The surface covered by this nanobody lay on a zinc finger CGNR domain-containing protein. It joined a short helix, rich in alanine and flanked by aspartates, to the target's N-terminal segment and a patch nearer its C-terminus. All structures here, and every gain, loss or tie, were estimated by computation rather than measured.

Target sequence: MPEPLPVELMNTVRPDGDVLDDAWLHAADLPGPVDLGQLRDLRRALRRLAADATEDPRAPVDPMSRPAALAVLNVLAEQAQARLIWPDGGPPERTLHGPAAGVIATMGLELLAGAERRRLRACLAPNCVLYFVKEHTRREWCSPSCGNRARVARHYQRHRQD

Starting nanobody: DVQLVESGGGLVQPGGSLRLSCAASGFISSILAMGWFRQAPGKEREFIGSIRVRKGDIFYAVSEKGRFTISRDNSKNTLYLQMNSLRPEDTAVYYCAANAREYRLRDRYWGQGTLVTVSS

In silico complex, binder last:
């Protein structure tokens, strides 16, 4: 199961650079029309709000205020519309329609406003900048690679204290 | 993890052709898309194009003018870049990249690069 799209977008900021580009967009196969500038604005706003939601101790580099981030999120979310569809032989489903930035902004709004906000985490492995949704109580890192790095760092710290 | 190994770079005269290969290994089933980038000396890395592994559709950068063709051999998990009508400004290190999903995280893997020199 992948991270939610708003979290995947936030995680295009990587320790070694920005991977939000045409190659990423092609691989991601996003819903609706794509505007890369709007996705970058949305990513900035989502990361700013996620830092508050997770009480992220990693010092933010971006001076964006919470009110400014909320304004960006809400303006972009208004670009998407909810529709109900009712497939033959199945339950009704809510779907979101509109530009990709609007759909993802709405999904991010729902993540932050709902119960899932309590499961959102900053990954505190050395040099990590990612966020993740803690799908079970024992998950501490965004990936096994980050978990290994954290364990290695603790090992060296103990050896230095011997 | 995914490993990528490029090959086929070298010296070629202006107007010539060259075919680059990128062999993927490791956790191949995690690969969503593969693509080509290049980096000329003193310049930023430039996207050329990519292919989605399951859908097979190819996307080329807007700046690409049709001299390059991307293809993939599914049976060998190998990505190709056919370069025609080469010019000195195509001189660069060419990189293969893969966007892959391991567990819940989407990650990008790079090859080591292969040098293409277009010169008399």
């Amino acid at each position: 199961m992948p991270e939610p799209l708003p979290v995947e977008l936030m995680n295009t900021v990587r320790p070694d650079g920005d991977v939000l580009d045409d190659a990423w967009l092609h691989a991601a196969d996003l819903p609706g029309p794509v505007d890369l500038g709007q996705l970058r604005d949305l990513r900035r706003a989502l990361r700013r709000l996620a830092a508050d939601a997770t009480e992220d101790p990693r010092a933010p580099v971006d001076p964006m205020s919470r009110p400014a981030a909320l304004a960006v999120l809400n303006v972009l979310a208004e670009q998407a519309q909810a529709r109900l569809i009712w497939p033959d032989g199945g339950p009704p489903e809510r779907t979101l329609h509109g530009p990709a930035a609007g759909v993802i902004a709405t999904m991010g709004l729902e993540l932050l406003a709902g119960a899932e906000r309590r499961r959102l985490r900053a990954c505190l492995a050395p040099n990590c900048v990612l966020y993740f949704v803690k799908e079970h109580t024992r998950r501490e890192w965004c990936s096994p690679s980050c978990g290994n790095r954290a364990r290695v760092a603790r090992h060296y710290q103990r050896h230095r204290q011997d | 993890d995914v490993q990528l190994v490029e090959s086929g770079g070298g010296l070629v005269q202006p107007g010539g052709s060259l075919r680059l290969s990128c062999a993927a290994s490791g956790f191949i089933s995690s690969i969503l898309a593969m693509g080509w980038f290049r980096q000329a000396p003193g310049k930023e890395r430039e996207f050329i194009g990519s292919i989605r592994v399951r859908k097979g559709d190819i996307f080329y950068a807007v700046s690409e003018k049709g001299r390059f063709t991307i293809s993939r051999d599914n049976s060998k998990n190998t990505l190709y870049l056919q370069m025609n009508s080469l010019r000195p400004e195509d001189t660069a290190v060419y990189y293969c990249a893969a966007n892959a999903r391991e567990y819940r995280l989407r990650d990008r893997y790079w090859g080591q690069g292969t040098l293409v020199t277009v010169s008399s």

Numbering ran sequentially along each chain, with no antibody scheme. The binder's CDR1, CDR2 and framework met the target helix around A23, H26 and A27, while CDR3 reached across to E3, E8, R14 and E135. Each trial mutated the reference, meaning the best design so far, and was compared with it.

Trial 1 combined N99->F and R104->K in CDR3. N99 had rested on target A27, while R104 had lain along M1 to E3 and formed salt bridges with E3 and E135. The modelled interaction was essentially unchanged, and the start remained the reference. F99 added contact with A23, and K104 kept the bridge to E135 but not to E3, so gains and losses may have cancelled.

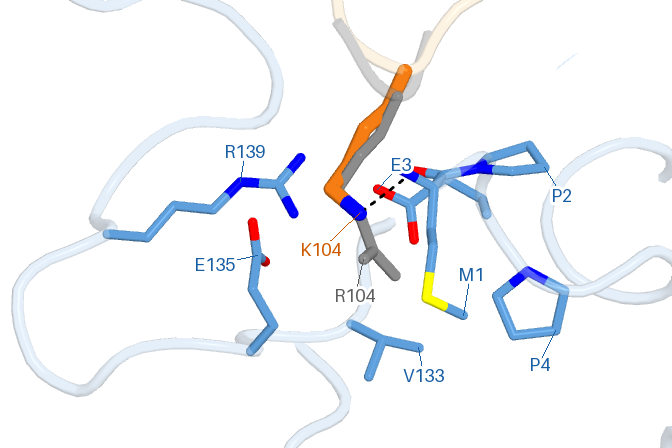
R104->K, with the old side chain gray, the new one orange, and target residues including M1, E3 and E135 blue. These views use one predicted model apiece and draw its polar contacts as dashes; the text counts only contacts that most of the models share.

In trial 2, Y103->G removed a ring that had touched target R139 and hydrogen-bonded to E135, and D107->L replaced the salt-bridge partner of target R14. The pair was computed to be unfavorable. G103 only grazed P144, as L107 did R14. Leucine cannot balance an arginine's charge, a plausible cost, although it was not tested alone.

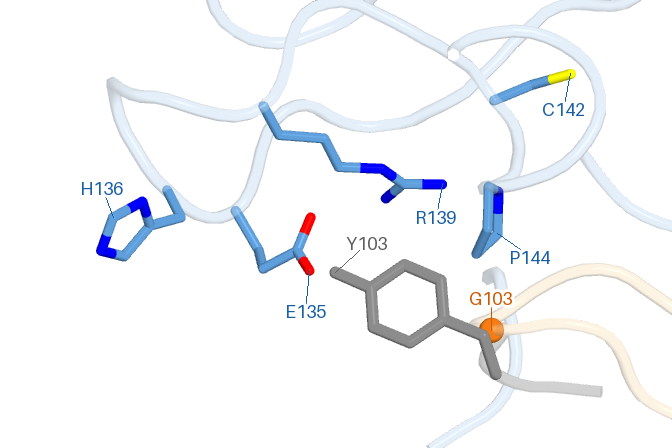
Y103->G beside target E135, R139 and P144.

Trial 3 made R52->Y and F59->R in CDR2. Both old residues had leaned on target H26, with R52 also pairing with D29 and F59 touching D22. The modelled interaction got much weaker, and no reliable pose emerged. Removing the positive charge beside D29 may have contributed.

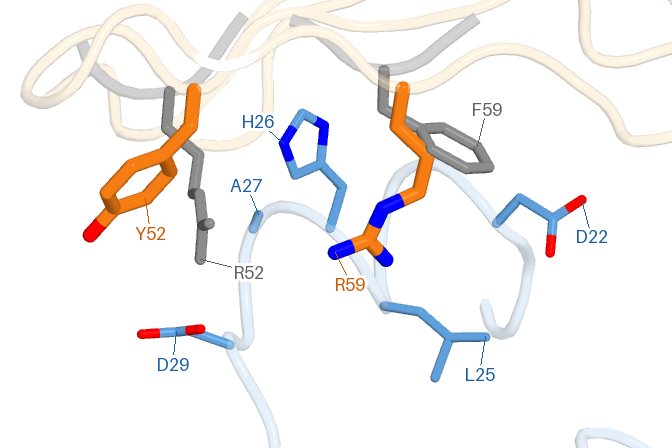
R52->Y and F59->R near target D22, H26 and D29.

D57->L and R104->Q, in trial 4, replaced a CDR2 hydrogen bond partner of target H26 and the arginine bridging E3 and E135. They were computed to be strongly unfavorable. The binder could not be placed with confidence, but leucine's side chain cannot hydrogen-bond and glutamine cannot form salt bridges, so either site may have suffered.

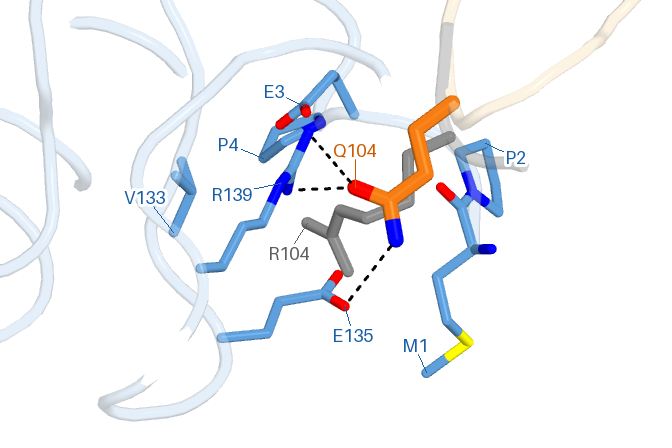
R104->Q among target M1, P2, E3 and E135.

Trial 5 paired I51->V, at a CDR2 residue that scarcely reached target H26, with R104->D, reversing the charge between target E3 and E135. The modelled interaction weakened. The binder shifted, leaving D104 against E3 and E8 and hydrogen-bonded to N11, while binder L105 left L130 and R106 lost its bridge to E8. Repulsion from the target's glutamates probably displaced the loop.

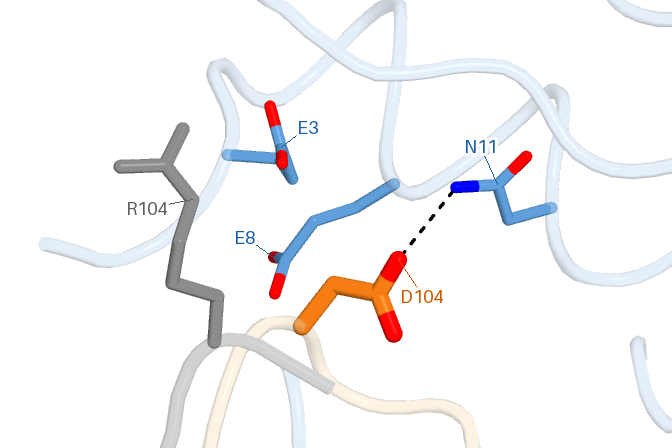
R104->D near target E3, E8 and N11, with the old binder superposed on the new pose.

Trial 6 tested S50->I in CDR2 and Y103->S, where the original hydroxyls had bonded to target H26 and E135, respectively. A far weaker modelled interaction resulted, without a dependable structure. Isoleucine may have crowded H26 while giving up the hydrogen bond.

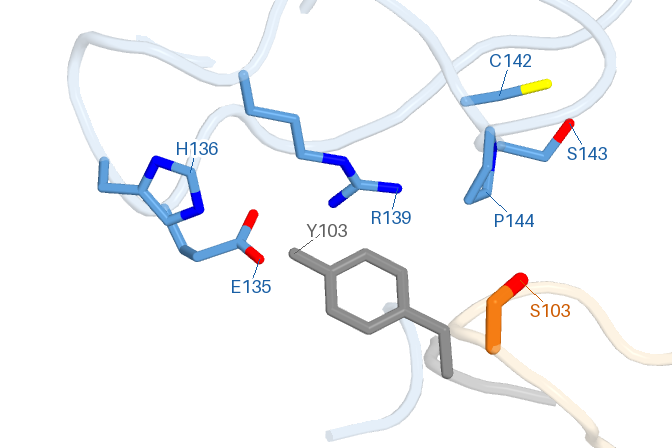
Y103->S alongside target E135, R139 and P144.

In trial 7, F59->W enlarged the ring lying on target D22 and H26, and Y103->T shortened the residue reaching E135 and R139. This was computed to be unfavorable. W59 retained only H26, and T103 settled on P144. Binder R104 and R106 also lost hydrogen bonds to the backbone of E3 and A27, suggesting that CDR3 sat less snugly.

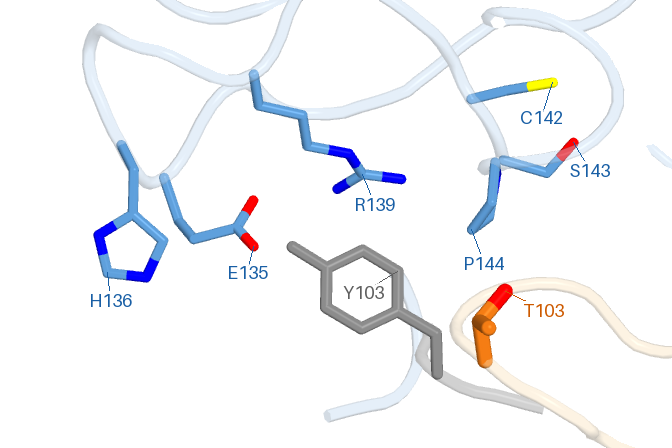
Y103->T with target E135, R139 and P144.

Trial 8 changed neighbours that had both engaged target E135, through Y103->K and R104->L. The modelled interaction became much weaker, and the binding geometry was uncertain. A lysine next door apparently could not stand in for the arginine between E3 and E135.

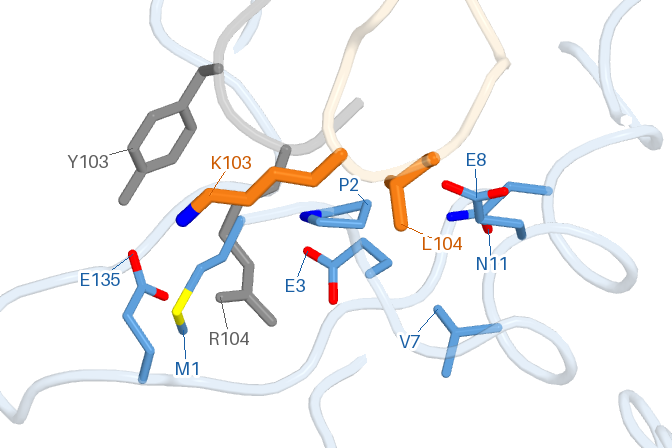
Y103->K and R104->L near target E3, E8 and E135, with the variant superposed on the earlier pose.

Trial 9 removed aromatic rings with F59->T and Y103->G, the first from target D22 and H26, the second from E135 and R139. The modelled interaction got stronger, and both mutations entered the reference. T59 stayed against H26, and G103 just brushed P144. Binder F37 gained contact with D21, E102 with S145, and R104 with R139, though R104 no longer packed against M1. Smaller residues may have let their neighbours settle closer. Since trial 2 also contained Y103->G, the accompanying mutation evidently mattered.

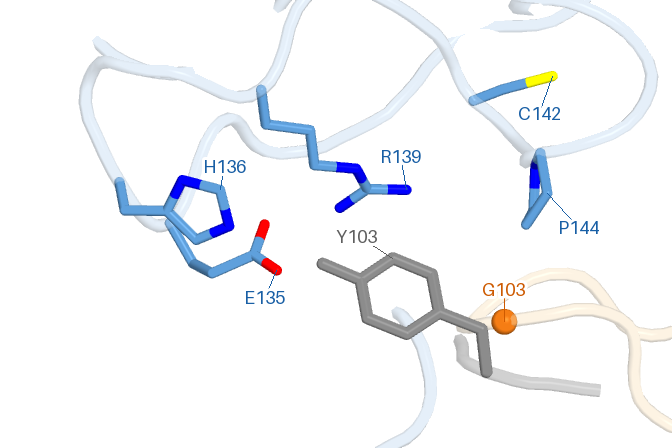
Y103->G facing target E135, R139 and P144.

Trial 10 introduced R52->N and E102->F. R52 had paired with target D29, and E102 in CDR3 had lain along S143 to S145, hydrogen-bonding to the S145 backbone. The combination was computed to be highly unfavorable. N52 touched only H26, and F102 found no stable partner, so the loss of polar anchors at both sites was the likely cause.

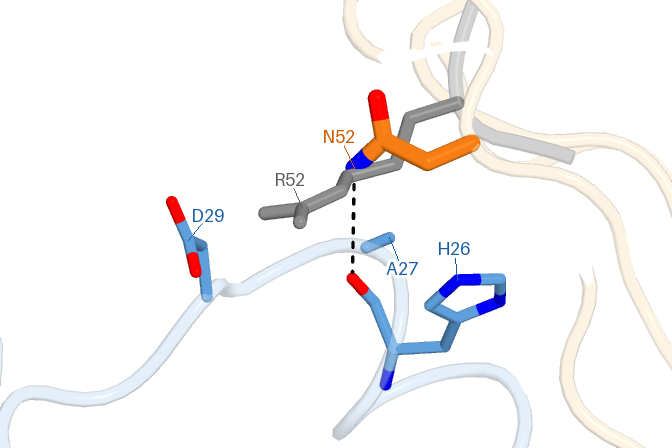
R52->N next to target H26, A27 and D29.

In trial 11, T59->V altered a contact with target H26, and R108->P replaced a CDR3 residue that had covered V19 and paired with D21. The modelled interaction weakened sharply, leaving no trustworthy pose. Valine is close to threonine in shape, so suspicion fell more on proline, which removes the charge and constrains the backbone.

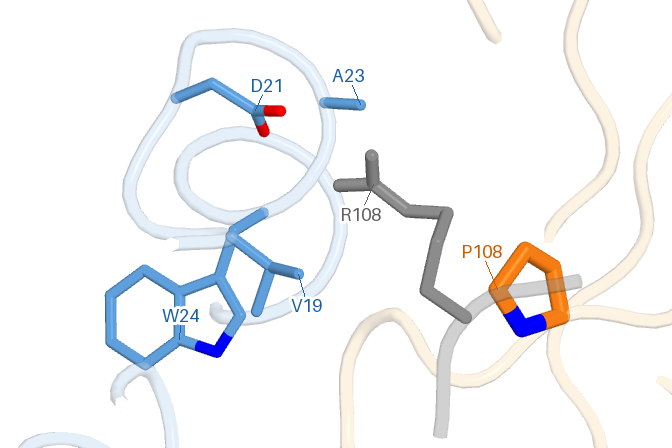
R108->P by target V19, D21 and W24.

Trial 12 made S50->G and T59->M around target H26, which had hydrogen-bonded to the serine and rested against the threonine. The mutations were computed to be very unfavorable. M59 still met H26, but G50 hardly reached it. The missing hydroxyl offered an explanation consistent with trial 6, though methionine's bulk could also have mattered.

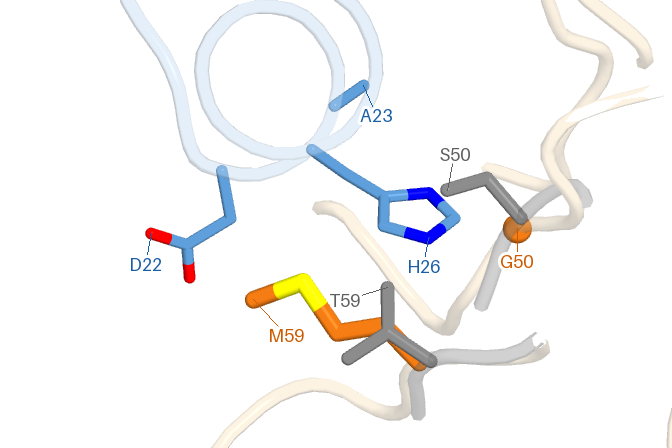
S50->G and T59->M around target D22, A23 and H26.

Trial 13 combined I28->T, at a CDR1 position with no lasting target contact, and G103->P, where glycine had only skimmed target P144. The modelled interaction was far weaker, with no well-defined pose. The old contacts did not explain this, although proline may have forbidden a loop shape open to glycine.

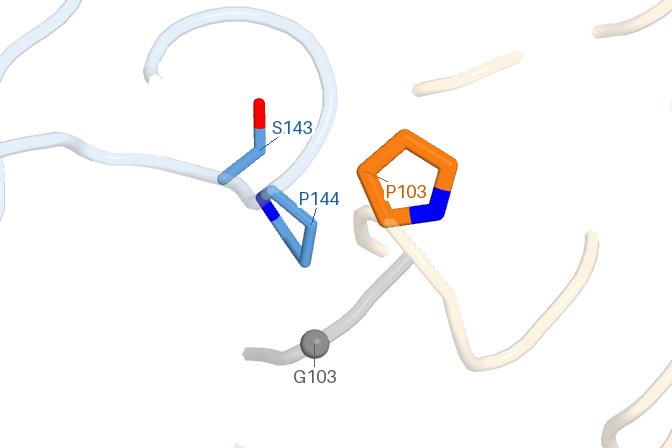
G103->P near target S143 and P144, with the variant superposed on the earlier pose.

In trial 14, A33->M lengthened a CDR1 side chain lying on target A27, and R101->Q neutralized a CDR3 residue then resting on P2. The pair was computed to be favorable and was carried forward. M33 spanned A23 and A27, while Q101 made only glancing contact with M1 and P2. Binder R106 picked up P2, and E102 lost its packing on S145. Fuller nonpolar coverage of the helix plausibly helped, but neither mutation was isolated.

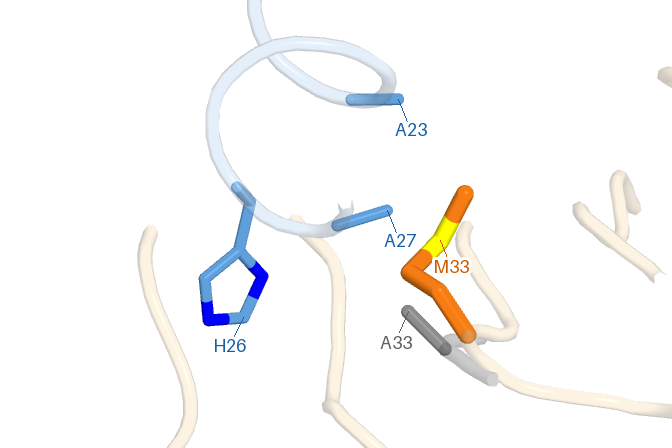
A33->M against target A23, H26 and A27.

Trial 15 restored the ring beside target H26 with T59->F and replaced the partner of target R14 with D107->F. The modelled interaction got much weaker, and the binder's placement was unresolved. As in trial 2, a nonpolar residue at 107 could not supply the salt bridge, and renewed bulk at 59 may have added to the cost.

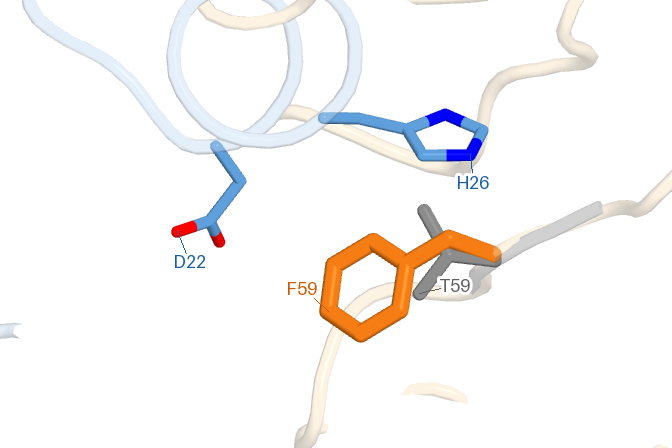
T59->F beside target D22 and H26, with the variant superposed on the earlier pose.

Trial 16 moved a positive charge within CDR3 through Q101->R and R106->M. Q101 had been at the fringe of target M1 and P2, while R106 had touched P2 and paired with E8. The modelled interaction strengthened, making this the reference. R101 took over P2 and the E8 salt bridge, and M106 lay against W24 and A27. Binder R104 exchanged a hydrogen bond to the backbone of E3 for one to that of M1. The likely benefit was added nonpolar packing while E8 kept a partner.

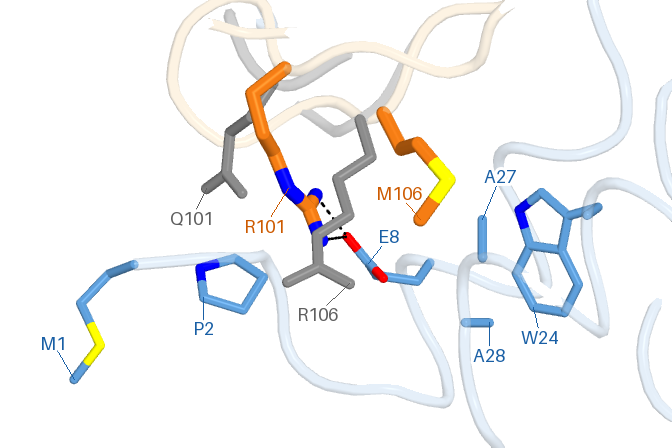
Q101->R and R106->M with target P2, E8, W24 and A27.

Trial 17 applied N99->H and M106->R to residues that had both touched target A27, the methionine also meeting W24. This was computed to be unfavorable. H99 contacted W24 and A27, R106 turned to E8 and A28, and binder F37 lost D21. With R101 already available for E8, another arginine may not have repaid the loss of methionine's packing, though histidine could have shared the blame.

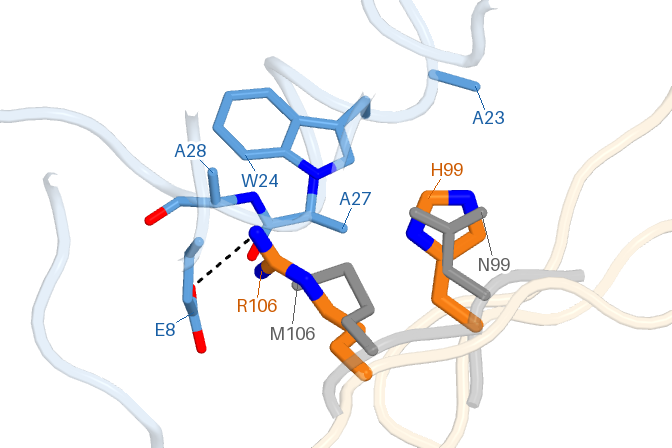
N99->H and M106->R among target E8, W24, A27 and A28.

The best design overall came from trial 16. It differed from the start by A33->M, F59->T, Y103->G and R106->M, and its modelled interaction was far stronger, with a confidently predicted interface.

Final nanobody: DVQLVESGGGLVQPGGSLRLSCAASGFISSILMMGWFRQAPGKEREFIGSIRVRKGDITYAVSEKGRFTISRDNSKNTLYLQMNSLRPEDTAVYYCAANAREGRLMDRYWGQGTLVTVSS

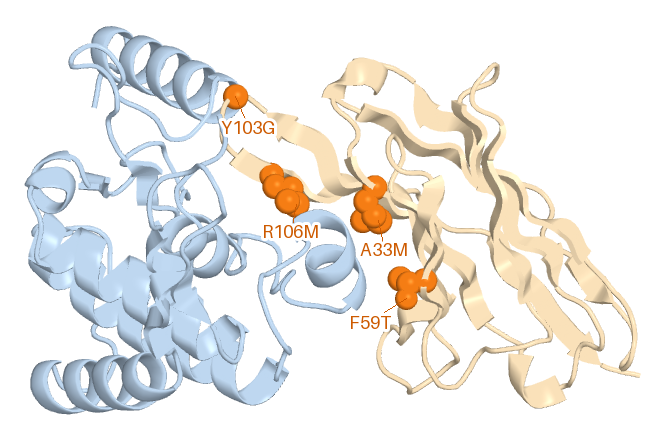
The final complex, with the target pale blue, the binder pale orange, and side chains differing from the start as orange spheres.

Because mutations came in pairs, the preferences at single positions remained inferences. On the target helix, the predictions favored nonpolar cover for A23, W24 and A27 from binder M33 and M106, beside the unvaried framework residues F37 and F47. Around target H26, they favored small polar side chains: S50, D57 and T59. They also favored matched charges, with binder R52 facing D29, R101 facing E8, R104 between E3 and E135, D107 facing R14, and R108 facing D21. Lysine appeared tolerable at 104. Near target P144, the preferred arrangement was a hydrogen-bonding E102 followed by a flexible G103. The predictions argued against variants that removed the charge at 52, 102, 104, 107 or 108, gave up the hydrogen bonds to H26, placed a bulky residue at 59, or put proline at 103 or 108.